The target is a DUF4130 domain-containing protein from Alistipes.

Target sequence: MLVFRYDKSFDGLLSALFDAYSMRAFPEALIGPGEPEPLFTERVHDVATDEAHAGRVWRGLERRLTARTRSMFVYAWHGEQPQGDLLMLRCLRRVFDEGGGVVADQADPDMKSLFQLALKVSHERERLKQFVRLQKAADGTYFAAVTPEHDALPLAVDYFTDRFADQRWLIYDRRRDCGYYYDGHTARCVTLEDDRGMIADKLADEWLAEDERQFQLLWKNYFRALAIPQRINERQQRRMMPRRYWKHLTEME

Starting minibinder sequence: MELSAEEAVEAFFLGVDLAKRFQRENGEPYDADKIYRRGPEVLKAYRRNGPLSEEEIYEIFRRS

Predicted structure:
Amino acid sequence: MLVFRYDKSFDGLLSALFDAYSMRAFPEALIGPGEPEPLFTERVHDVATDEAHAGRVWRGLERRLTARTRSMFVYAWHGEQPQGDLLMLRCLRRVFDEGGGVVADQADPDMKSLFQLALKVSHERERLKQFVRLQKAADGTYFAAVTPEHDALPLAVDYFTDRFADQRWLIYDRRRDCGYYYDGHTARCVTLEDDRGMIADKLADEWLAEDERQFQLLWKNYFRALAIPQRINERQQRRMMPRRYWKHLTEME
Amino acid sequence: MELSAEEAVEAFFLGVDLAKRFQRENGEPYDADKIYRRGPEVLKAYRRNGPLSEEEIYEIFRRS
């Protein structure tokens, strides 16, 4: 079995595809840093994430796929399905080997699975846009908490930035323990941990007993509206798709 | 009828768009699996009969 090890980033996945074509050998499995090799592994190739190689792959996709079809892959990446990266690699291979028409191949279980995942993620993005309720804290910052099944919040940040451009806001994903803080100019991925740990510890205790509406009320009523520490969640940062790949994301809704 | 790769993809996405709209208009819960099943039926009908009206496509959805 040929196995590729990569850093679980999107540029890493595109670099893996570049390497597979260069080597004329495609992996049967993908593993992350420190993950054990599958049974019957004969060879492991360590993929170096290379932005230039990833860029060449992406430009190749731009020549083969419409913006809408490329958005399908962007949404699917944010689905976080187990082995979804290998699924995506197989689908991308077919696009390069056969052209963009393969996305309509009804007999391909991989394309079916990828498309259904993209639809679910796109729908959850729309639900976030429709149902996030921001509540104003004492310092004028607006807060909301969400628990999406898929990692759809990053894909909705531009909507909130446009709609609430004149407001400071934080939308926090409790499932992934990270959020997006908009300071009036730029939105950044942040965590609610402070240097003392007190805010995070108190929120965790009361949050475990209560729903996300209670989290918003607790934040509004009991904590000073201090500037949220800009501690980037390293796990989420590694998985973040670079903005250049979804800057012109089309709706699937 | 024979469709180019681009025409097939366009017909497939048209079917998906109309399937989503049909679910909304009929008060159906969002169901990605059903949306995906309806898209291919539209493409099959296009290949057999040529371009379809929205009413013809909705009739396919009512039966699937």

All structures and effects on binding described here are computed predictions, not measurements.

## Design 1: A5R

The binder's Ala5, in helix 1, only grazes the target's Gly101. What does A5R do?

The swap is expected to hurt. The binder has no reliable placement, perhaps because a long, charged side chain fits poorly beside the target's backbone. The starting design remains the current lead.

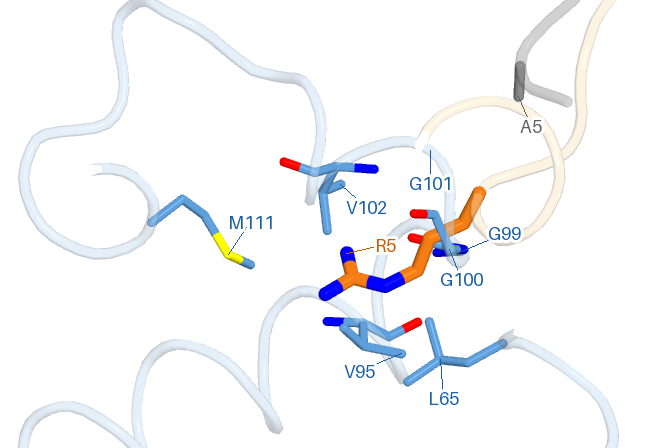
A5R laid onto the earlier pose, with the old side chain gray, the new one orange and target residues, including Gly100, Gly101 and Val102, blue. Throughout, dashed lines are the polar contacts of just the one model drawn; only those that persist from model to model count as bonds in the text.

## Design 2: P40F

Pro40, in the binder's helix 2, rests against the target's Gln106. How does P40F fare?

This design is expected to be a much stronger binder and becomes the current lead. Phe40 touches target Ala104, Asp105 and Gln106, so its ring probably covers surface that proline cannot reach. Elsewhere, binder Asp33 gains a salt bridge to target Lys112, while binder Phe12 loses target Ala104.

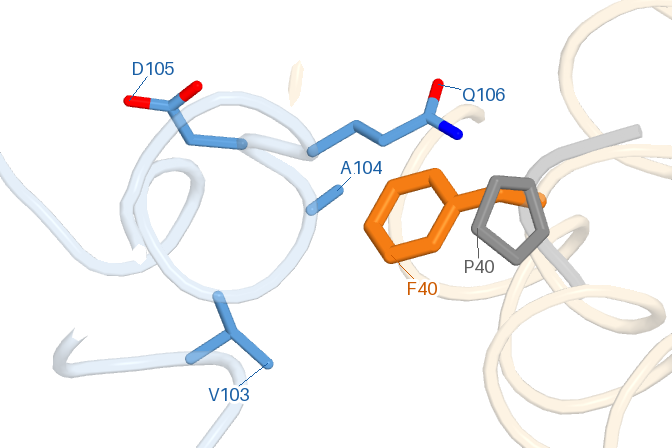
P40F with target Val103, Ala104, Asp105 and Gln106.

## Design 3: A5V

Binder Ala5 still just brushes target Gly101. What happens with A5V?

Valine is expected to hurt badly, and the complex cannot be modelled with confidence. Since arginine also fares poorly, this position may have room only for a small side chain.

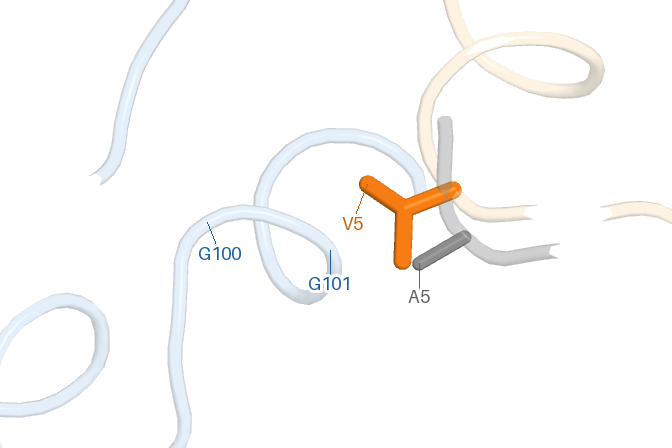
A5V beside target Gly100 and Gly101.

## Design 4: V16Y

Val16, in the binder's helix 1, lies against target Phe115. Does V16Y help or hurt?

A much weaker binder is expected. No dependable binding arrangement emerges, possibly because tyrosine is too large for the space valine fills.

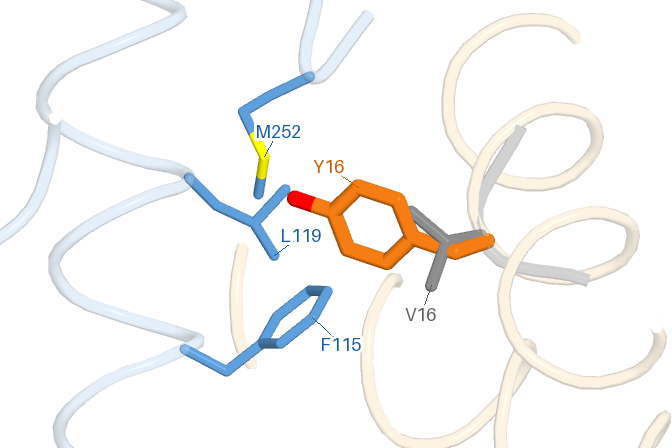
V16Y laid onto the earlier pose, with target Phe115, Leu119 and Met252.

## Design 5: A8R

Binder Ala8, also in helix 1, makes only glancing contact with target Ala104. What comes of A8R?

It is expected to hurt greatly, leaving the binder's placement uncertain. Light contact need not mean spare room, and arginine may crowd the helix against the target.

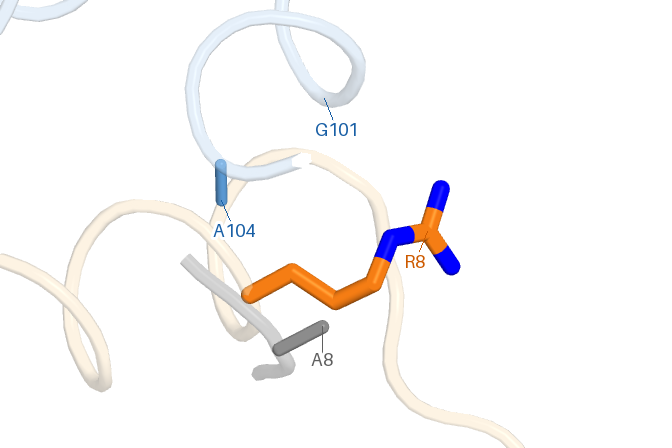
A8R near target Gly101 and Ala104.

## Design 6: V16I

V16I adds one carbon to the binder's valine that meets target Phe115. How does it compare?

The design is expected to be a weaker binder. Ile16 still touches Phe115, so the contacts do not explain the drop, though both swaps here suggest a space sized for valine.

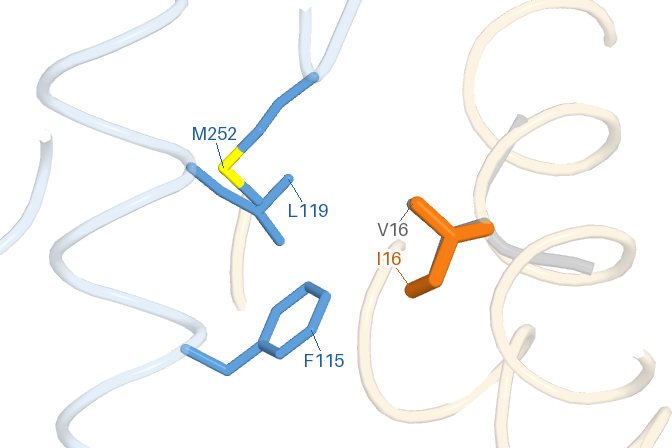
V16I with target Phe115, Leu119 and Met252.

## Design 7: V9I

Binder Val9, in helix 1, sits against target Gly101. What is the effect of V9I?

This swap is expected to hurt a great deal. The prediction settles on no clear pose. Glycine lets a neighbor come very close, so even one extra carbon may not fit.

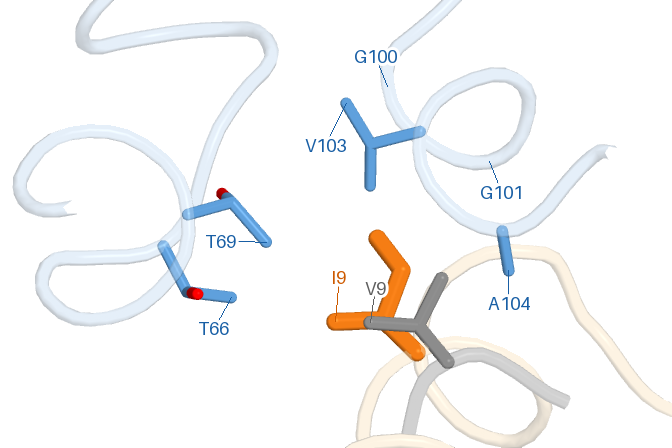
V9I among target residues including Thr69, Gly101 and Val103.

## Design 8: F13E

The binder's Phe13, in helix 1, contacts target Arg68 and Phe115. Where does F13E lead?

The result is expected to be a far weaker binder, with no trustworthy pose. Glutamate could in principle pair with Arg68, but losing the ring's nonpolar packing probably costs more.

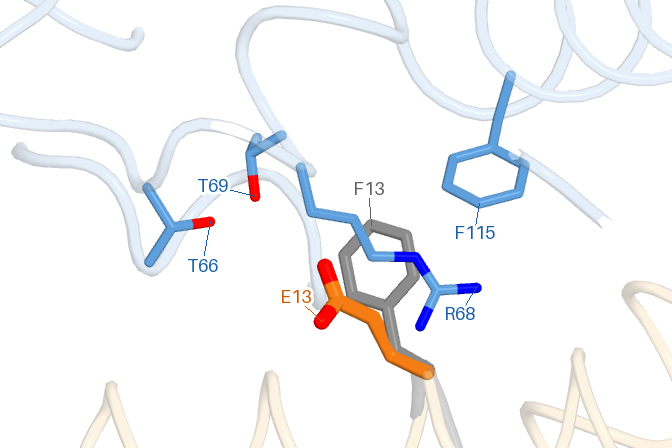
F13E laid onto the earlier pose, with target Arg68, Thr69 and Phe115.

## Design 9: Y36E

Tyr36, in the binder's helix 2, lies across target Lys112, Phe115 and Gln116. What does Y36E bring?

Glutamate is expected to hurt severely, and the binder no longer docks convincingly. Despite the nearby lysine, a negative charge may be costly to bury beside Phe115.

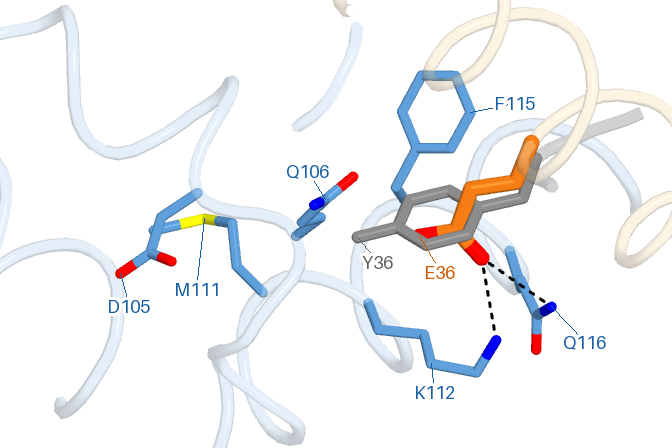
Y36E with target residues including Lys112, Phe115 and Gln116.

## Design 10: F12L

In the current lead, Phe12 of helix 1 touches target Phe115. How does F12L turn out?

It is expected to help greatly, and it joins P40F in the current lead. Leu12 keeps Phe115 and adds target Val103 and Ala104. A smaller, branched side chain seems to settle into this nonpolar patch better than a flat ring.

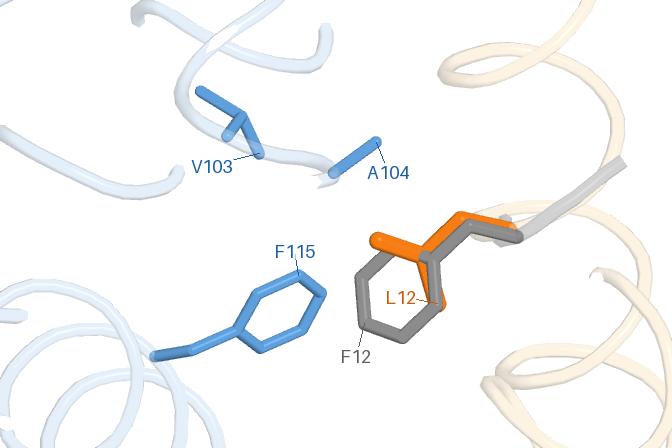
F12L with target Val103, Ala104 and Phe115.

## Design 11: A32P

Binder Ala32, in helix 2, meets target Leu119 and Lys120. What follows from A32P?

Predicted binding is about the same, and the swap is not kept. Pro32 retains both contacts and adds target Gln116. Proline is probably tolerated because it sits near the start of the helix.

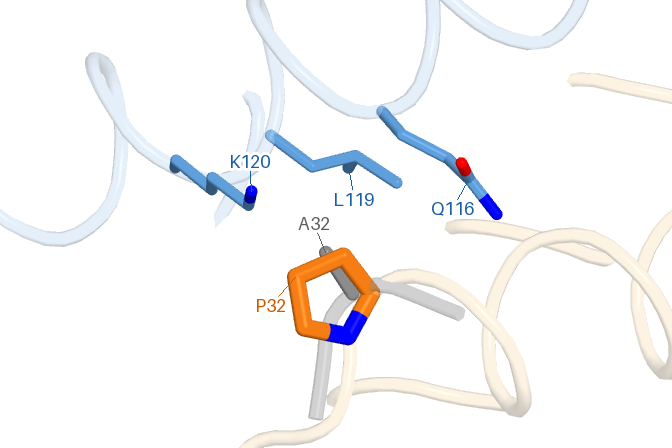
A32P with target Gln116, Leu119 and Lys120.

## Design 12: Y30E

Tyr30, in a binder loop, touches target Leu119 and His123 and hydrogen-bonds to the Leu119 backbone. How does Y30E perform?

A weaker binder is expected. Glu30 keeps His123 and forms a salt bridge with target Arg127, but loses Leu119. Elsewhere, binder Phe13 gains target Met72, and binder Lys20 no longer sits near the like charge of target Arg68. These gains apparently do not repay the lost hydrogen bond and packing.

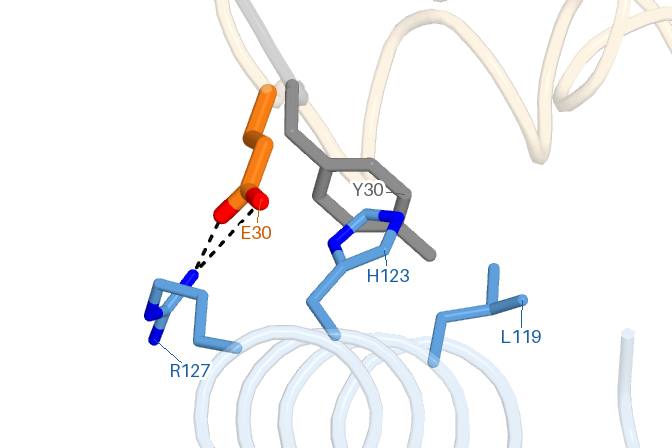
Y30E with target Leu119, His123 and Arg127.

## Design 13: Y36F

Y36F removes the hydroxyl from the binder ring that spans target Lys112, Phe115 and Gln116. What is the outcome?

The design is expected to be a much weaker binder. Phe36 touches the same residues, while binder Leu43 gains target Ala104 and binder Leu12 loses target Val103. The contacts do not explain so large a drop, but a polar tip may matter here.

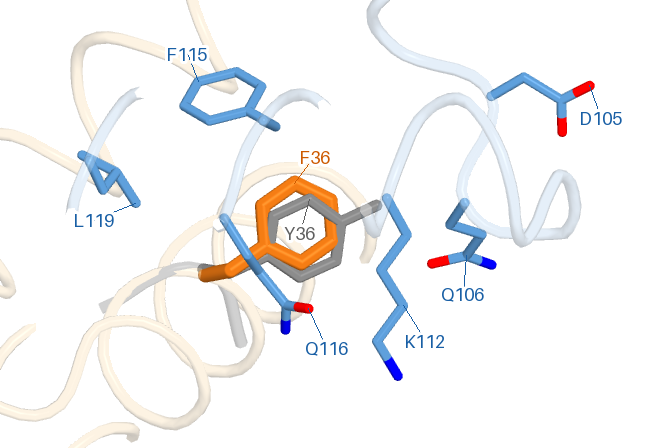
Y36F with target residues including Gln106, Lys112, Phe115 and Gln116.

## Design 14: Y30H

Binder Tyr30 reaches target His123 and bonds to the backbone of target Leu119. What does a different ring, Y30H, do?

Histidine is expected to hurt markedly. It holds only His123, and is probably too short to reach the Leu119 backbone.

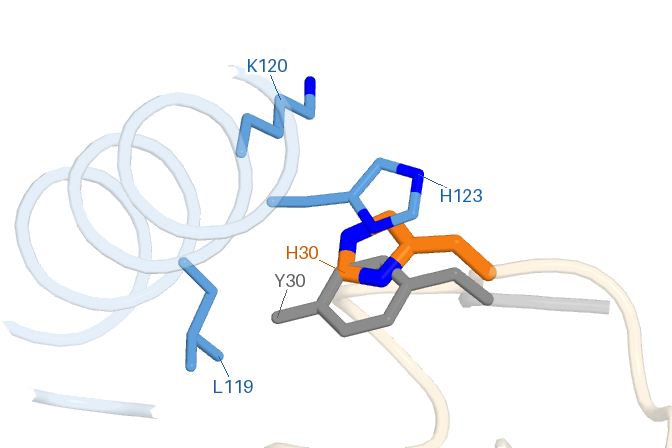
Y30H with target Leu119, Lys120 and His123.

## Design 15: F13L

Binder Phe13 now rests on target Arg68, Thr69 and Phe115. Does F13L help or hurt?

It is expected to hurt heavily, and no well-defined complex is predicted. Together with glutamate, this suggests that the position needs the ring's size and shape, beyond simply being nonpolar.

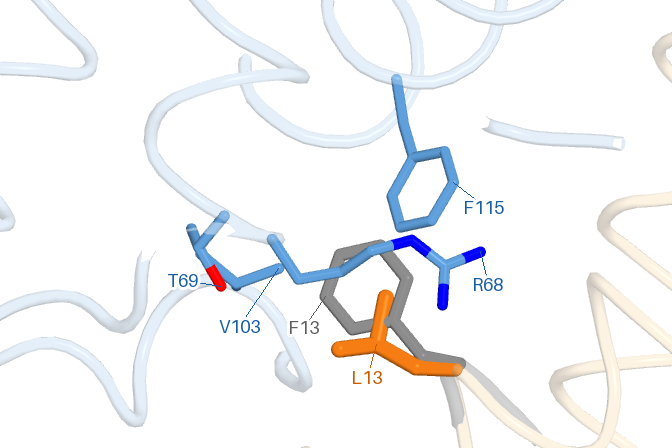
F13L laid onto the earlier pose, with target Arg68, Thr69, Val103 and Phe115.

## Design 16: Y36Q

Binder Tyr36 still covers target Lys112, Phe115 and Gln116. What about Y36Q?

Little change in binding is expected, so the current lead keeps tyrosine. Gln36 retains those contacts and hydrogen-bonds to Gln116 and the Lys112 backbone, while binder Leu12 loses target Val103. Unlike glutamate and phenylalanine, tyrosine and glutamine are uncharged hydrogen-bond donors, which may be what this site prefers.

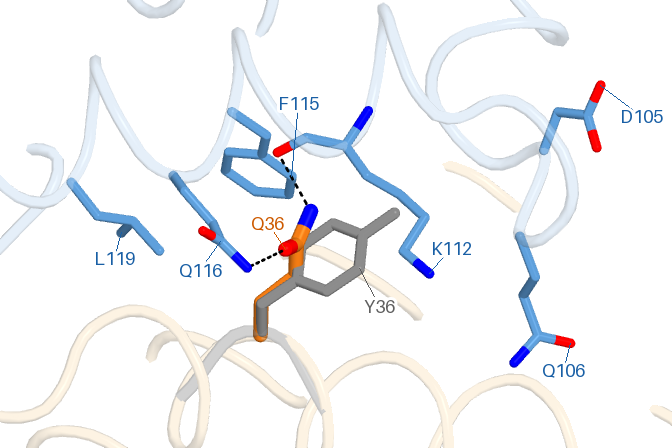
Y36Q with target residues including Lys112, Phe115 and Gln116.

## Design 17: Q23M

Gln23, in the binder's helix 1, has no lasting contact with the target. What does Q23M do?

The design is expected to be a stronger binder and becomes the current lead. Met23 makes no consistent target contact either, so the contacts offer no explanation. Methionine might steady the binder's own fold.

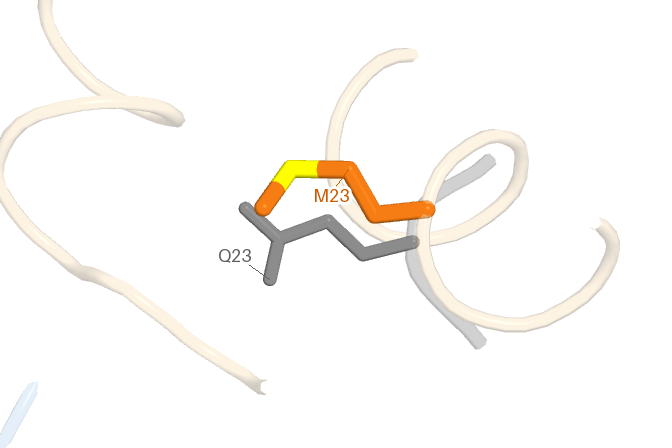
Q23M, with no target residue close enough to be drawn.

## Design 18: Y30L

Binder Tyr30 leans on target Leu119 and His123, with its hydrogen bond to the Leu119 backbone. How does Y30L fare?

Leucine is expected to hurt and is not kept. Leu30 touches only His123, while binder Leu12 loses target Val103 and binder Ala32 loses target Leu119. Every replacement tried at position 30 gives up the bond and packing with Leu119, a likely shared cause.

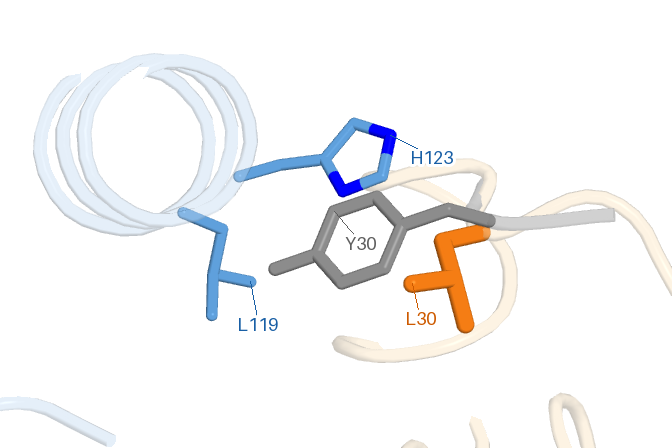
Y30L with target Leu119 and His123.

## The overall best

Design 17, carrying F12L, Q23M and P40F, is the best overall. It is expected to be a much stronger binder than the starting design, and its interface is predicted with confidence.

Final sequence: MELSAEEAVEALFLGVDLAKRFMRENGEPYDADKIYRRGFEVLKAYRRNGPLSEEEIYEIFRRS

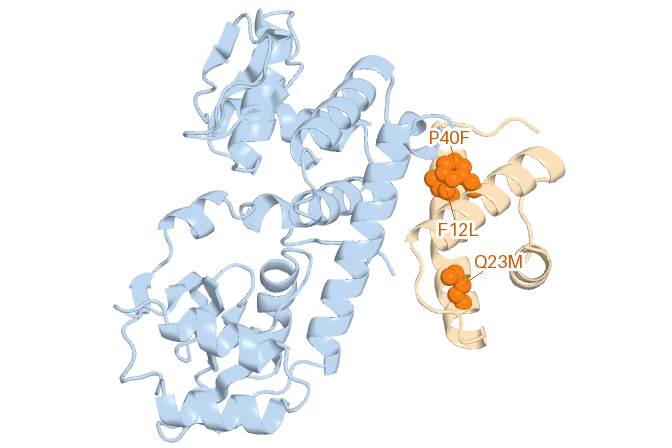
The final complex, with the target pale blue, the binder pale orange and the side chains changed by F12L, Q23M and P40F as orange spheres.

## What this target wants

The predictions favor closely fitted nonpolar side chains around target Phe115: leucine at binder position 12, phenylalanine at 13 and valine at 16. They also favor phenylalanine at 40, covering target Ala104 to Gln106.

Binder position 30 does best with tyrosine, which reaches the backbone of target Leu119, and position 36 with an uncharged polar residue, tyrosine or glutamine. Position 32 accepts alanine or proline, and methionine at 23 is expected to help without steady contact. Binder Asp17 pairs with target Arg68, and binder Asp33 hydrogen-bonds to target Gln116, though no swap tests either.

The predictions argue against enlarging binder positions 5, 8, 9 and 16, placing glutamate at 13, 30 or 36, removing the ring at 13, or giving up the polar tip at 36.